Reading a nanobody interface one mutant at a time

The target is a winged helix-turn-helix domain-containing protein from Syntrophoarchaeum, or possibly one domain of it: MEERIGITAGKVWHLLSERGELALTNIVKEIDEPPSMVYMAIGWLAREGKLEFMASRRGRGQRVVLKGW

The starting binder is a nanobody of 122 residues: QVQLQESGGGLVQPGGSLRLSCSASGSSISLYVMGWYRQALGKQRELVANITSGSITRYIDSVKGRFTISRDNAKNMVYLQMNSLKPEDTAVYFCNAETVSLGKFAGFYDYWGQGTQVTVSS

Backbone model:
Amino acid sequence: MEERIGITAGKVWHLLSERGELALTNIVKEIDEPPSMVYMAIGWLAREGKLEFMASRRGRGQRVVLKGW
Amino acid sequence: QVQLQESGGGLVQPGGSLRLSCSASGSSISLYVMGWYRQALGKQRELVANITSGSITRYIDSVKGRFTISRDNAKNMVYLQMNSLKPEDTAVYFCNAETVSLGKFAGFYDYWGQGTQVTVSS
């Protein structure tokens, strides 16, 4: 479990590094891991202070970037 | 692990230009978020510019329009072109590399160079 979360967190971090800002739902769709694993990985990254979350332009959902962007 | 070495610092008059280089060894920088930070005497180290693995750039407001960060993954180099230099740009400039390991377990890795002095003075 913990090893899988860490691997998935790496995938999310590198996706954001490559793409910049993404909608939370698009991150879940693009990572080839179960959605529950992707959300746990995003939570792990957030707890580690590696992400920033922003409101969508349309005011629904969240967008995500690497911290400091 | 990556090792970083900065070069290109020096003494320059206000309005002048310098190009800082960061040479990376030990690993390819292609998967790293690369950055330049600076620390003026008596102050905390501050971000100057970052560039992601996808070449997305960010600058602090005080350097926008004057500084340009770039990367050359083939040469394993990162650059900071500094134009229209001001006395307040005087600082030690550090190259930084950040990544996440994808191996057996994820780890956050953050590497720093030794710094290069930039002095802007009459």
């Amino acid at each position: 479990m913990e090893e899988r979360i860490g691997i998935t967190a790496g995938k999310v971090w590198h996706l954001l590094s490559e793409r910049g800002e993404l909608a939370l739902t698009n991150i879940v769709k693009e990572i080839d891991e179960p959605p529950s694993m992707v959300y746990m990985a995003i939570g792990w990254l957030a707890r580690e202070g590696k992400l920033e979350f922003m409101a969508s332009r349309r005011g629904r959902g969240q967008r995500v970037v690497l911290k400091g962007w | 692990q990556v090792q970083l070495q900065e070069s290109g610092g020096g003494l320059v008059q206000p309005g002048g230009s310098l190009r800082l280089s960061c040479s990376a060894s030990g690993s390819s920088i292609s998967l790293y978020v690369m950055g330049w930070y600076r620390q003026a005497l008596g102050k905390q180290r501050e971000l100057v510019a970052n560039i992601t693995s996808g070449s997305i750039t960010r600058y602090i407001d005080s350097v926008k329009g004057r500084f340009t960060i770039s990367r050359d993954n083939a040469k394993n180099m990162v650059y900071l072109q500094m134009n229209s230099l001001k006395p307040e740009d005087t600082a030690v400039y550090f190259c930084n590399a950040e990544t996440v390991s994808l191996g057996k377990f994820a780890g956050f890795y953050d590497y720093w160079g030794q710094g290069t002095q930039v002095t802007v003075s009459s």

Numbering runs sequentially along each chain, without an antibody scheme. The binder's CDR3 loop lies along a target helix bearing Gly10, Trp13 and His14, and reaches a patch formed by target Trp44, Leu45, Glu48 and Lys50. CDR1 touches target Trp13, while CDR2 meets target Ser17, Arg19 and Trp69.

Nothing here has been assayed: all structures and effects on binding are a model's predictions. Each mutant is made from, and compared with, the best design so far, called the template. Mutations are always in the binder.

In the starting template, Asn50 rests on target Trp69, Val100 on target Gly10 and Trp13, Leu102 on target Gly10 and His14, and Phe108 on the patch around target Leu45. What is the joint impact of Asn50→Arg, Val100→Ile, Leu102→Met and Phe108→Tyr on binding strength? Predicted strength is about the same, and the template stays. Met102 adds contact with target Lys11, and binder Thr99 gains a hydrogen bond to target His14. However, Tyr108 touches only target Lys50, which loses its salt bridge to binder Glu98. Gains and losses may cancel.

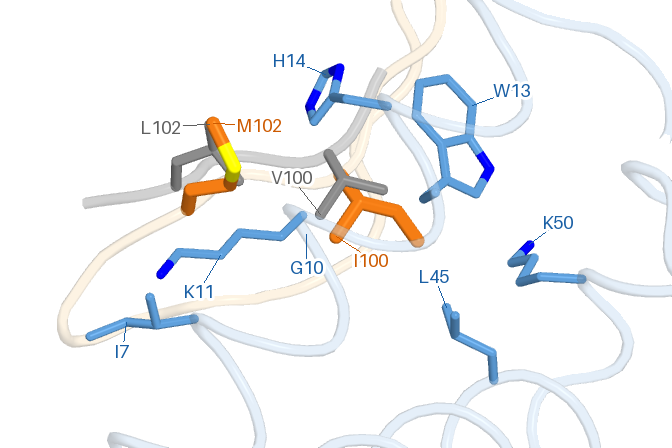
Val100→Ile and Leu102→Met, with old side chains gray, new ones orange, and target residues, including Gly10, Lys11, Trp13 and His14, blue. These views use one predicted model apiece and draw its polar contacts as dashes; the text counts only contacts that most of the models share.

Besides touching target Gly10 and Trp13, Val100 hydrogen-bonds through its backbone to target His14. Does Val100→Ala leave binding unchanged? No, predicted binding goes up, and this mutant becomes the template. Alanine gives up Gly10 but keeps the other contacts, while binder Leu102 now reaches target Lys11 and binder Phe108 reaches target Trp13. The smaller side chain may let its neighbors settle against the helix.

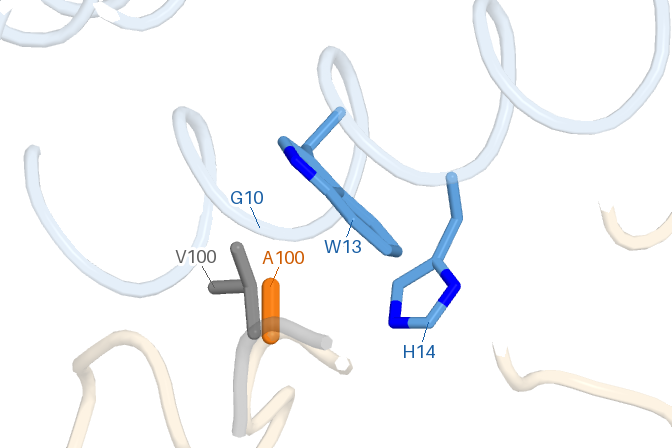
Val100→Ala beside target Gly10, Trp13 and His14.

In CDR2, Asn50 lies against target Trp69, and Ile56 only grazes the target stretch from Ser17 to Gly20. What do Asn50→Phe and Ile56→His do to affinity? They raise it in the model, and both are kept. Phe50 rests on target Lys67 and Gly68. His56 sits against target Arg19 and Gly20 and hydrogen-bonds to the backbone of target Glu18 and Arg19, which an isoleucine side chain cannot do. A polar ring plausibly suits this helix end, though either mutation could account for the gain.

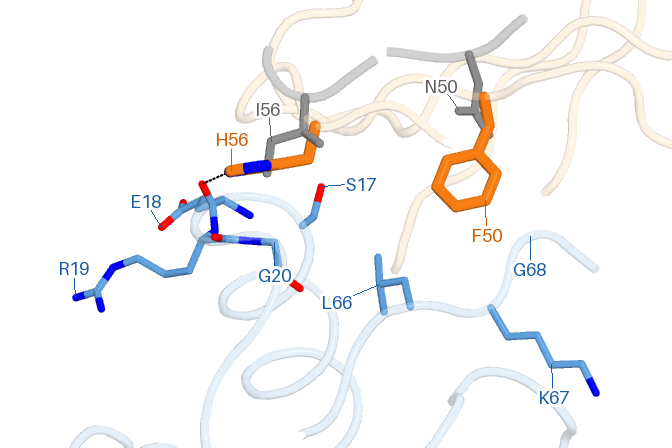
Ile56→His and Asn50→Phe with target Ser17 to Gly20 and Leu66 to Gly68.

Thr99 in CDR3 makes only glancing contact with target Trp13 and His14. What does Thr99→Asn do to binding? It is predicted to impair binding, so the template stands. Asn99 forms a hydrogen bond to target His14, while binder Phe50 loses touch with target Lys67. These contacts do not clearly explain the decline, but they show that a new hydrogen bond need not be a net gain.

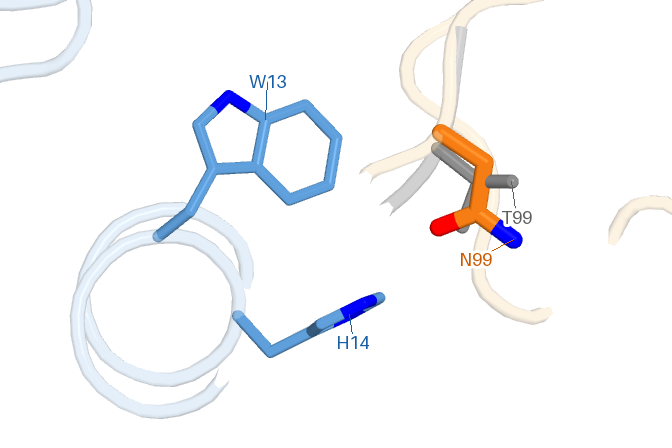
Thr99→Asn next to target Trp13 and His14.

Val33 in CDR1 and Phe108 in CDR3 both lean on target Trp13, and Phe108 also meets target Leu45 and Lys50. What is the effect of Val33→Ser with Phe108→Asp? Strongly negative, by prediction, and the pair is dropped. The model cannot place this mutant reliably, so there are no new contacts to read. Stripping hydrophobic cover from the tryptophan is a likely cause, although this mutant cannot divide the blame.

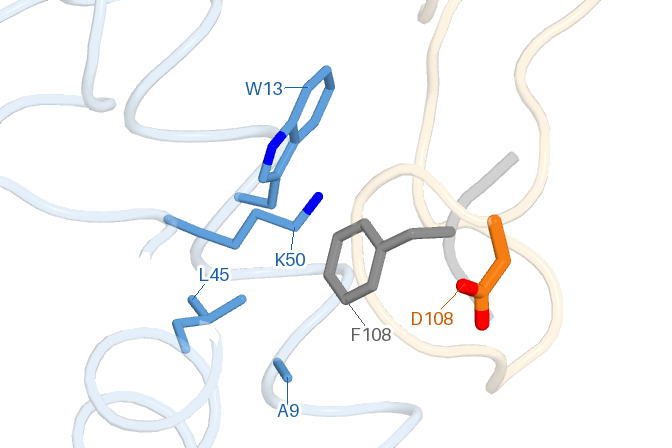
Phe108→Asp with target Ala9, Trp13, Leu45 and Lys50.

Along CDR3, Thr99 skims target Trp13 and His14, Leu102 lies on target Gly10 and His14, Gly103 has no lasting partner, and Ala106 just brushes target Ile7. What do Thr99→Asn, Leu102→Glu, Gly103→Tyr and Ala106→Leu do to the strength of the complex? They strengthen the modelled complex, and all four enter the template.

Asn99 and Glu102 both hydrogen-bond to target His14, and Glu102 also lies along target Gly10 and Lys11. Tyr103 hardly reaches target Ile7, but Leu106 settles on target Ala9, Trp44 and Leu45, a hydrophobic surface suited to leucine. Since Asn99 is unfavorable alone, the gain probably comes from the other mutations or from the combination.

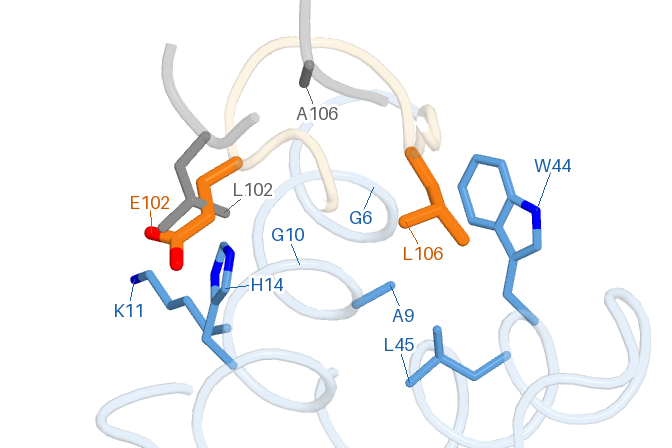
Leu102→Glu and Ala106→Leu among target Ala9, Gly10, Lys11, His14, Trp44 and Leu45.

Binder Ser53 and Gly54 hydrogen-bond to target Ser17. Binder Arg58 forms a salt bridge with target Glu52, bonds to the backbone of target Leu66 and lies across target Val65 and Trp69, while Ala100 meets target Trp13 and His14. How do Ser53→Asn, Gly54→Ile, Arg58→Ser and Ala100→Glu affect binding strength? Computed strength decreases sharply, and the template is retained. No dependable bound arrangement emerges. Crowding at the small residues or loss of the arginine's contacts could each be responsible.

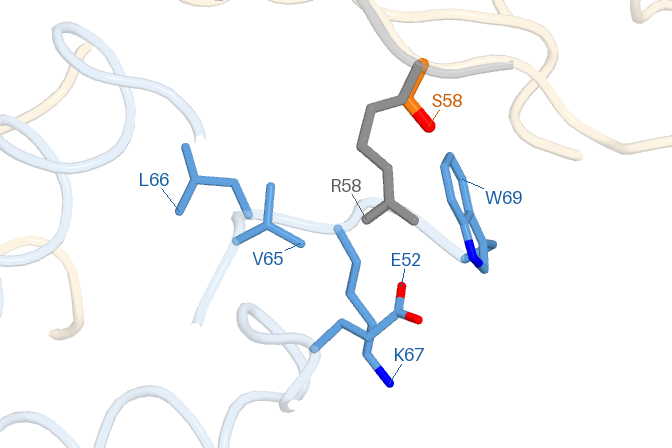
Arg58→Ser, laid onto the template's pose, with target Glu52, Val65, Leu66 and Trp69.

Ser55 sits in CDR2 without a steady partner on the target. Does Ser55→Gly leave binding unchanged? Yes, predicted binding is essentially unchanged, and the template keeps its serine. Glycine finds no partner either, which suggests that this side chain adds little to the interface.

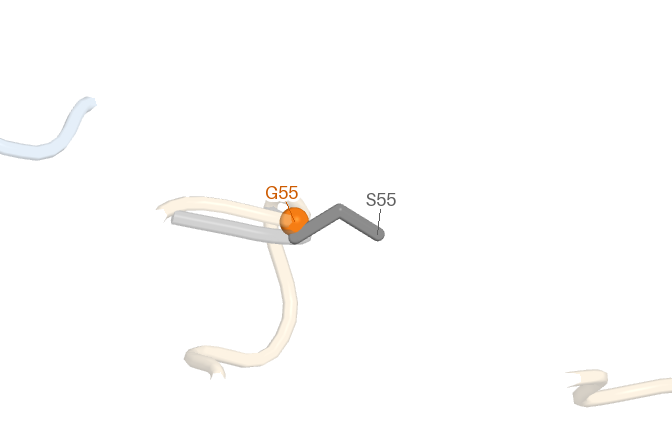
Ser55→Gly, with no target residue near enough to draw.

Binder Thr52 nestles against target Ser17 and hydrogen-bonds to its backbone. What does Thr52→Ala do to affinity? It greatly reduces predicted affinity, so threonine stays. The model no longer settles on a placement for the binder. Alanine lacks both the hydroxyl and the branch of threonine, so the lost bond and snug fit probably help hold CDR2 on the helix.

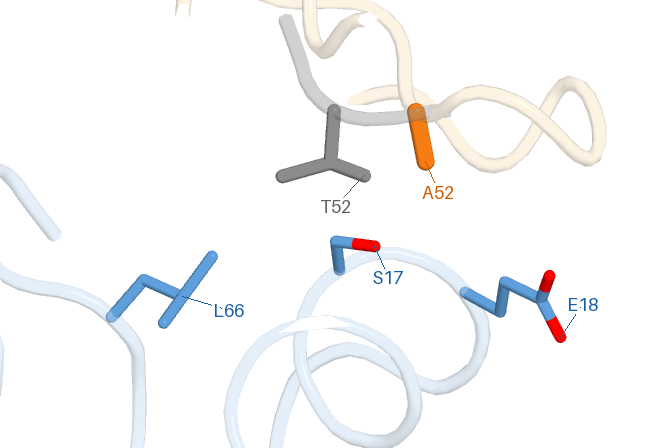
Thr52→Ala near target Ser17, Glu18 and Leu66.

Tyr103 is only in faint contact with target Ile7, and Gly107 touches nothing on the target consistently. What do Tyr103→Ser and Gly107→Thr do to binding? They enhance it in the model, and both are carried forward. Ser103 makes a backbone-to-backbone hydrogen bond with target Ile7, Thr107 has no steady contact, and binder Leu106 lets go of target Leu45. A smaller residue at 103 may let the main chain approach, but threonine could also help by shaping the loop.

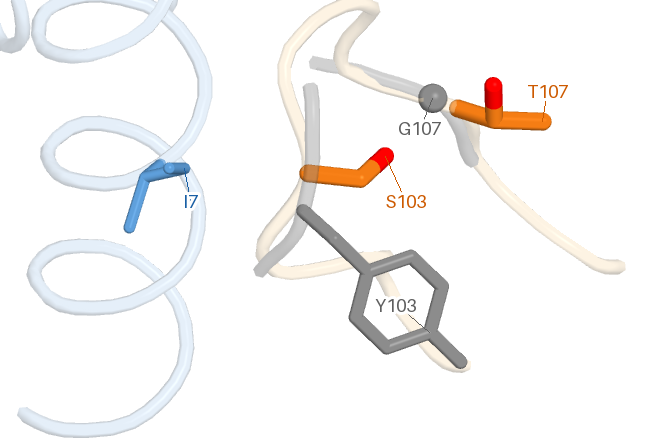
Tyr103→Ser and Gly107→Thr with target Ile7.

Glu102 lies along target Gly10, Lys11 and His14 and hydrogen-bonds to the histidine, while Phe108 contacts target Trp13, Glu48 and Lys50. What is the effect of Glu102→Leu with Phe108→Tyr? Negative, the model predicts, and neither is kept. Leu102 preserves the packing but not the hydrogen bond. Tyr108 bonds to target Glu48 but leaves target Trp13, and binder Ser103 loses its bond to target Ile7. The new polar contact apparently fails to repay these losses.

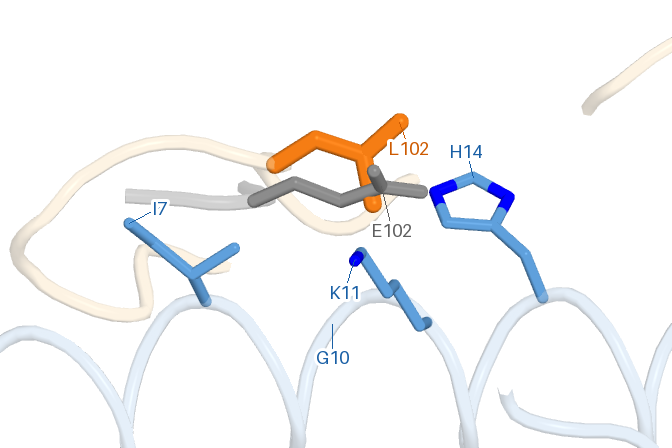
Glu102→Leu beside target Ile7, Gly10, Lys11 and His14.

Gly54 pairs its backbone with that of target Ser17, and Arg58 engages target Glu52, Val65, Leu66 and Trp69. What do Gly54→Pro and Arg58→Val do to the strength of the complex? They are predicted to weaken it severely, leaving the template in place. Pro54 touches target Glu18 but loses the backbone bond, as might be expected of a residue with no amide hydrogen. Val58 makes no lasting contact. Binder Ser53 also loses its bonds to target Ser17, and binder His56 its bond to target Glu18, suggesting that the disturbance spreads through CDR2.

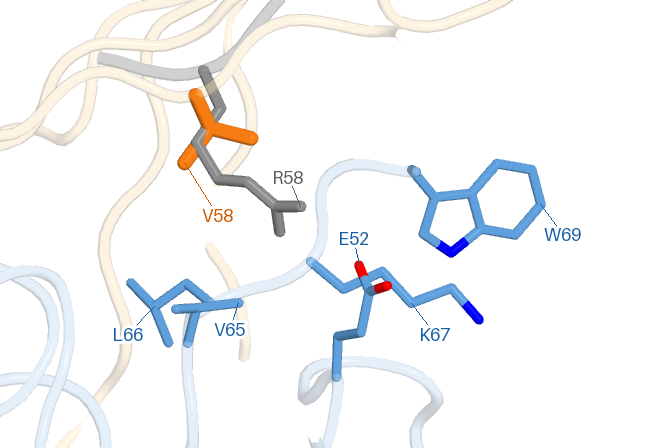
Arg58→Val with target Glu52, Val65, Leu66 and Trp69.

Gly54 and Arg58 thus still hold target Ser17 and Glu52, while Glu102 bonds to target His14 and Leu106 rests on target Ala9 and Trp44. What is the impact of Gly54→Arg, Arg58→Lys, Glu102→Leu and Leu106→Glu? Expected binding strength falls steeply, and the mutant is set aside. With no trustworthy structure, the cause is uncertain. Bulk at 54 and a charge facing the hydrophobic surface at 106 are both candidates.

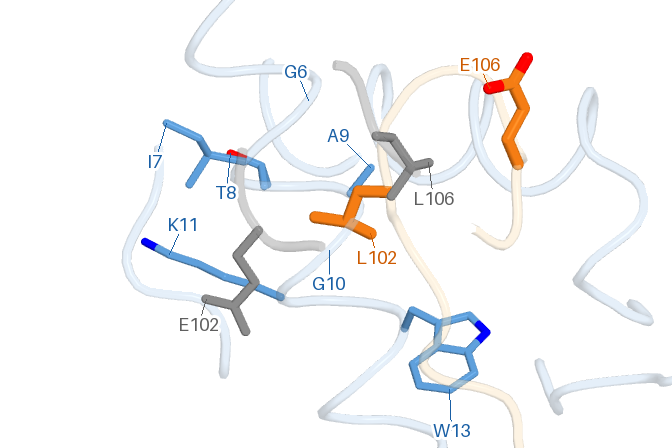
Glu102→Leu and Leu106→Glu, laid onto the template's pose, with target Gly6 to Lys11 and Trp13.

Gly54 bonds to target Ser17 through its backbone alone. Does Gly54→Ser by itself leave binding unchanged? No, predicted binding goes far down, and glycine stays. Ser54 touches target Glu18 and bonds to its backbone instead. Binder Val33 and Ser53 gain contacts with target Ser17, but binder Thr52 loses its bond there, and binder Phe50 comes away from target Lys67 and Gly68. Even a small side chain seems to shift the loop, which fits the results for mutants carrying isoleucine, proline or arginine here.

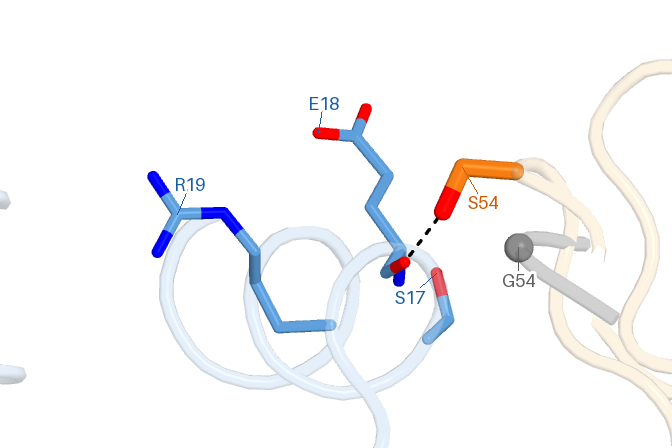
Gly54→Ser next to target Ser17, Glu18 and Arg19.

The ring of Phe108 sits among target Trp13, Glu48 and Lys50. What does Phe108→Asp alone do to affinity? It reduces modelled affinity drastically and is not adopted. The binder has no reliable placement, so this mutation is enough for a large predicted loss even without Val33→Ser. Aspartate removes the aromatic surface and would put a negative charge near target Glu48, which probably outweighs any attraction to the lysine.

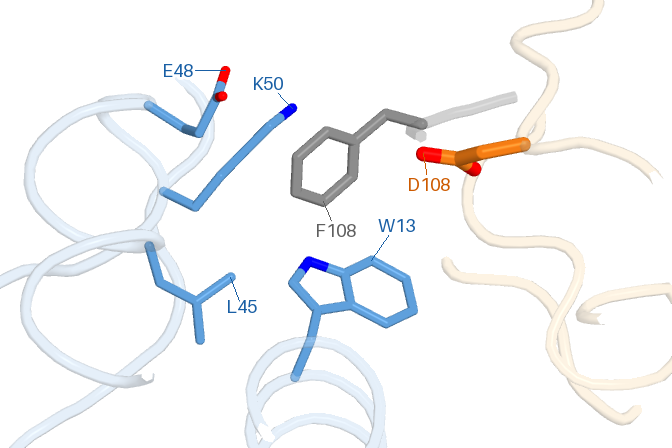
Phe108→Asp, laid onto the template's pose, with target Trp13, Leu45, Glu48 and Lys50.

Ala100 touches target Trp13 and bonds through its backbone to target His14. What does Ala100→Tyr do to binding? It impairs predicted binding greatly, so alanine remains. Tyrosine keeps both contacts, reaches target Leu45 and Lys50, and hydrogen-bonds to target Glu48. Yet binder Glu98 and Phe108 both lose target Trp13, and Glu98 loses its salt bridge to target Lys50. The large ring appears to win its contacts by displacing more valuable ones.

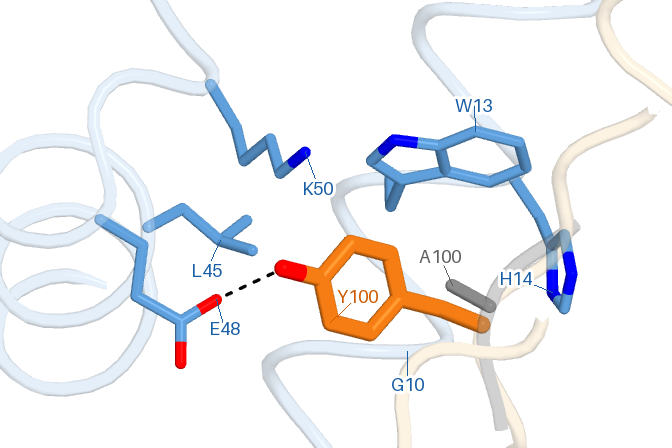
Ala100→Tyr among target Trp13, His14, Leu45, Glu48 and Lys50.

The best design overall carries Asn50→Phe, Ile56→His, Thr99→Asn, Val100→Ala, Leu102→Glu, Gly103→Ser, Ala106→Leu and Gly107→Thr. It is predicted to bind far better than the starting binder, and its interface is modelled with confidence.

Its sequence is: QVQLQESGGGLVQPGGSLRLSCSASGSSISLYVMGWYRQALGKQRELVAFITSGSHTRYIDSVKGRFTISRDNAKNMVYLQMNSLKPEDTAVYFCNAENASESKFLTFYDYWGQGTQVTVSS

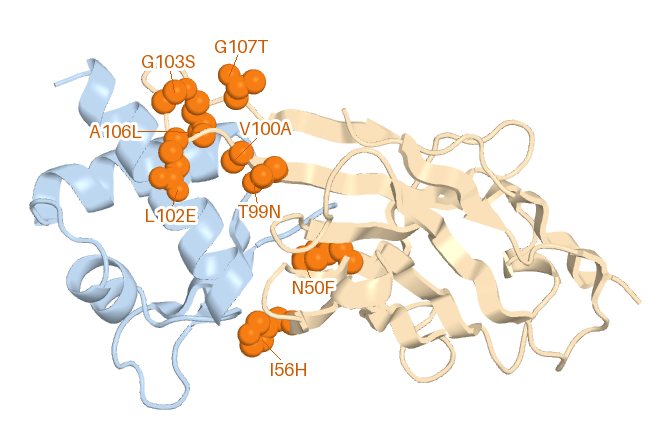
The whole final complex, with the target pale blue, the binder pale orange, and side chains that differ from the start as orange spheres.

What does this target want from a binder? In CDR2, the predictions favor a close hydrogen-bonding fit to target Ser17 through binder Thr52, Ser53 and Gly54, with single mutations supporting threonine at 52 and glycine at 54. They also favor an aromatic residue at binder position 50 against target Lys67 and Gly68, histidine at 56 for the backbone of target Glu18 and Arg19, and arginine at 58 for target Glu52, though that evidence comes from combined mutations.

In CDR3, the predictions favor surrounding target Trp13 with a small Ala100, an aromatic Phe108 and Glu98, joined by Val33 from CDR1. Less certainly, they favor a hydrogen-bonding glutamate at 102 for target His14, a small residue at 103 near target Ile7, and a hydrophobic one at 106 for target Ala9 and Trp44. They argue against trimming binder Thr52, adding a side chain at 54, placing a large ring at 100 or putting an acid at 108. Added contacts tend not to pay when they cost the binder its existing hold on target Trp13 or Ser17.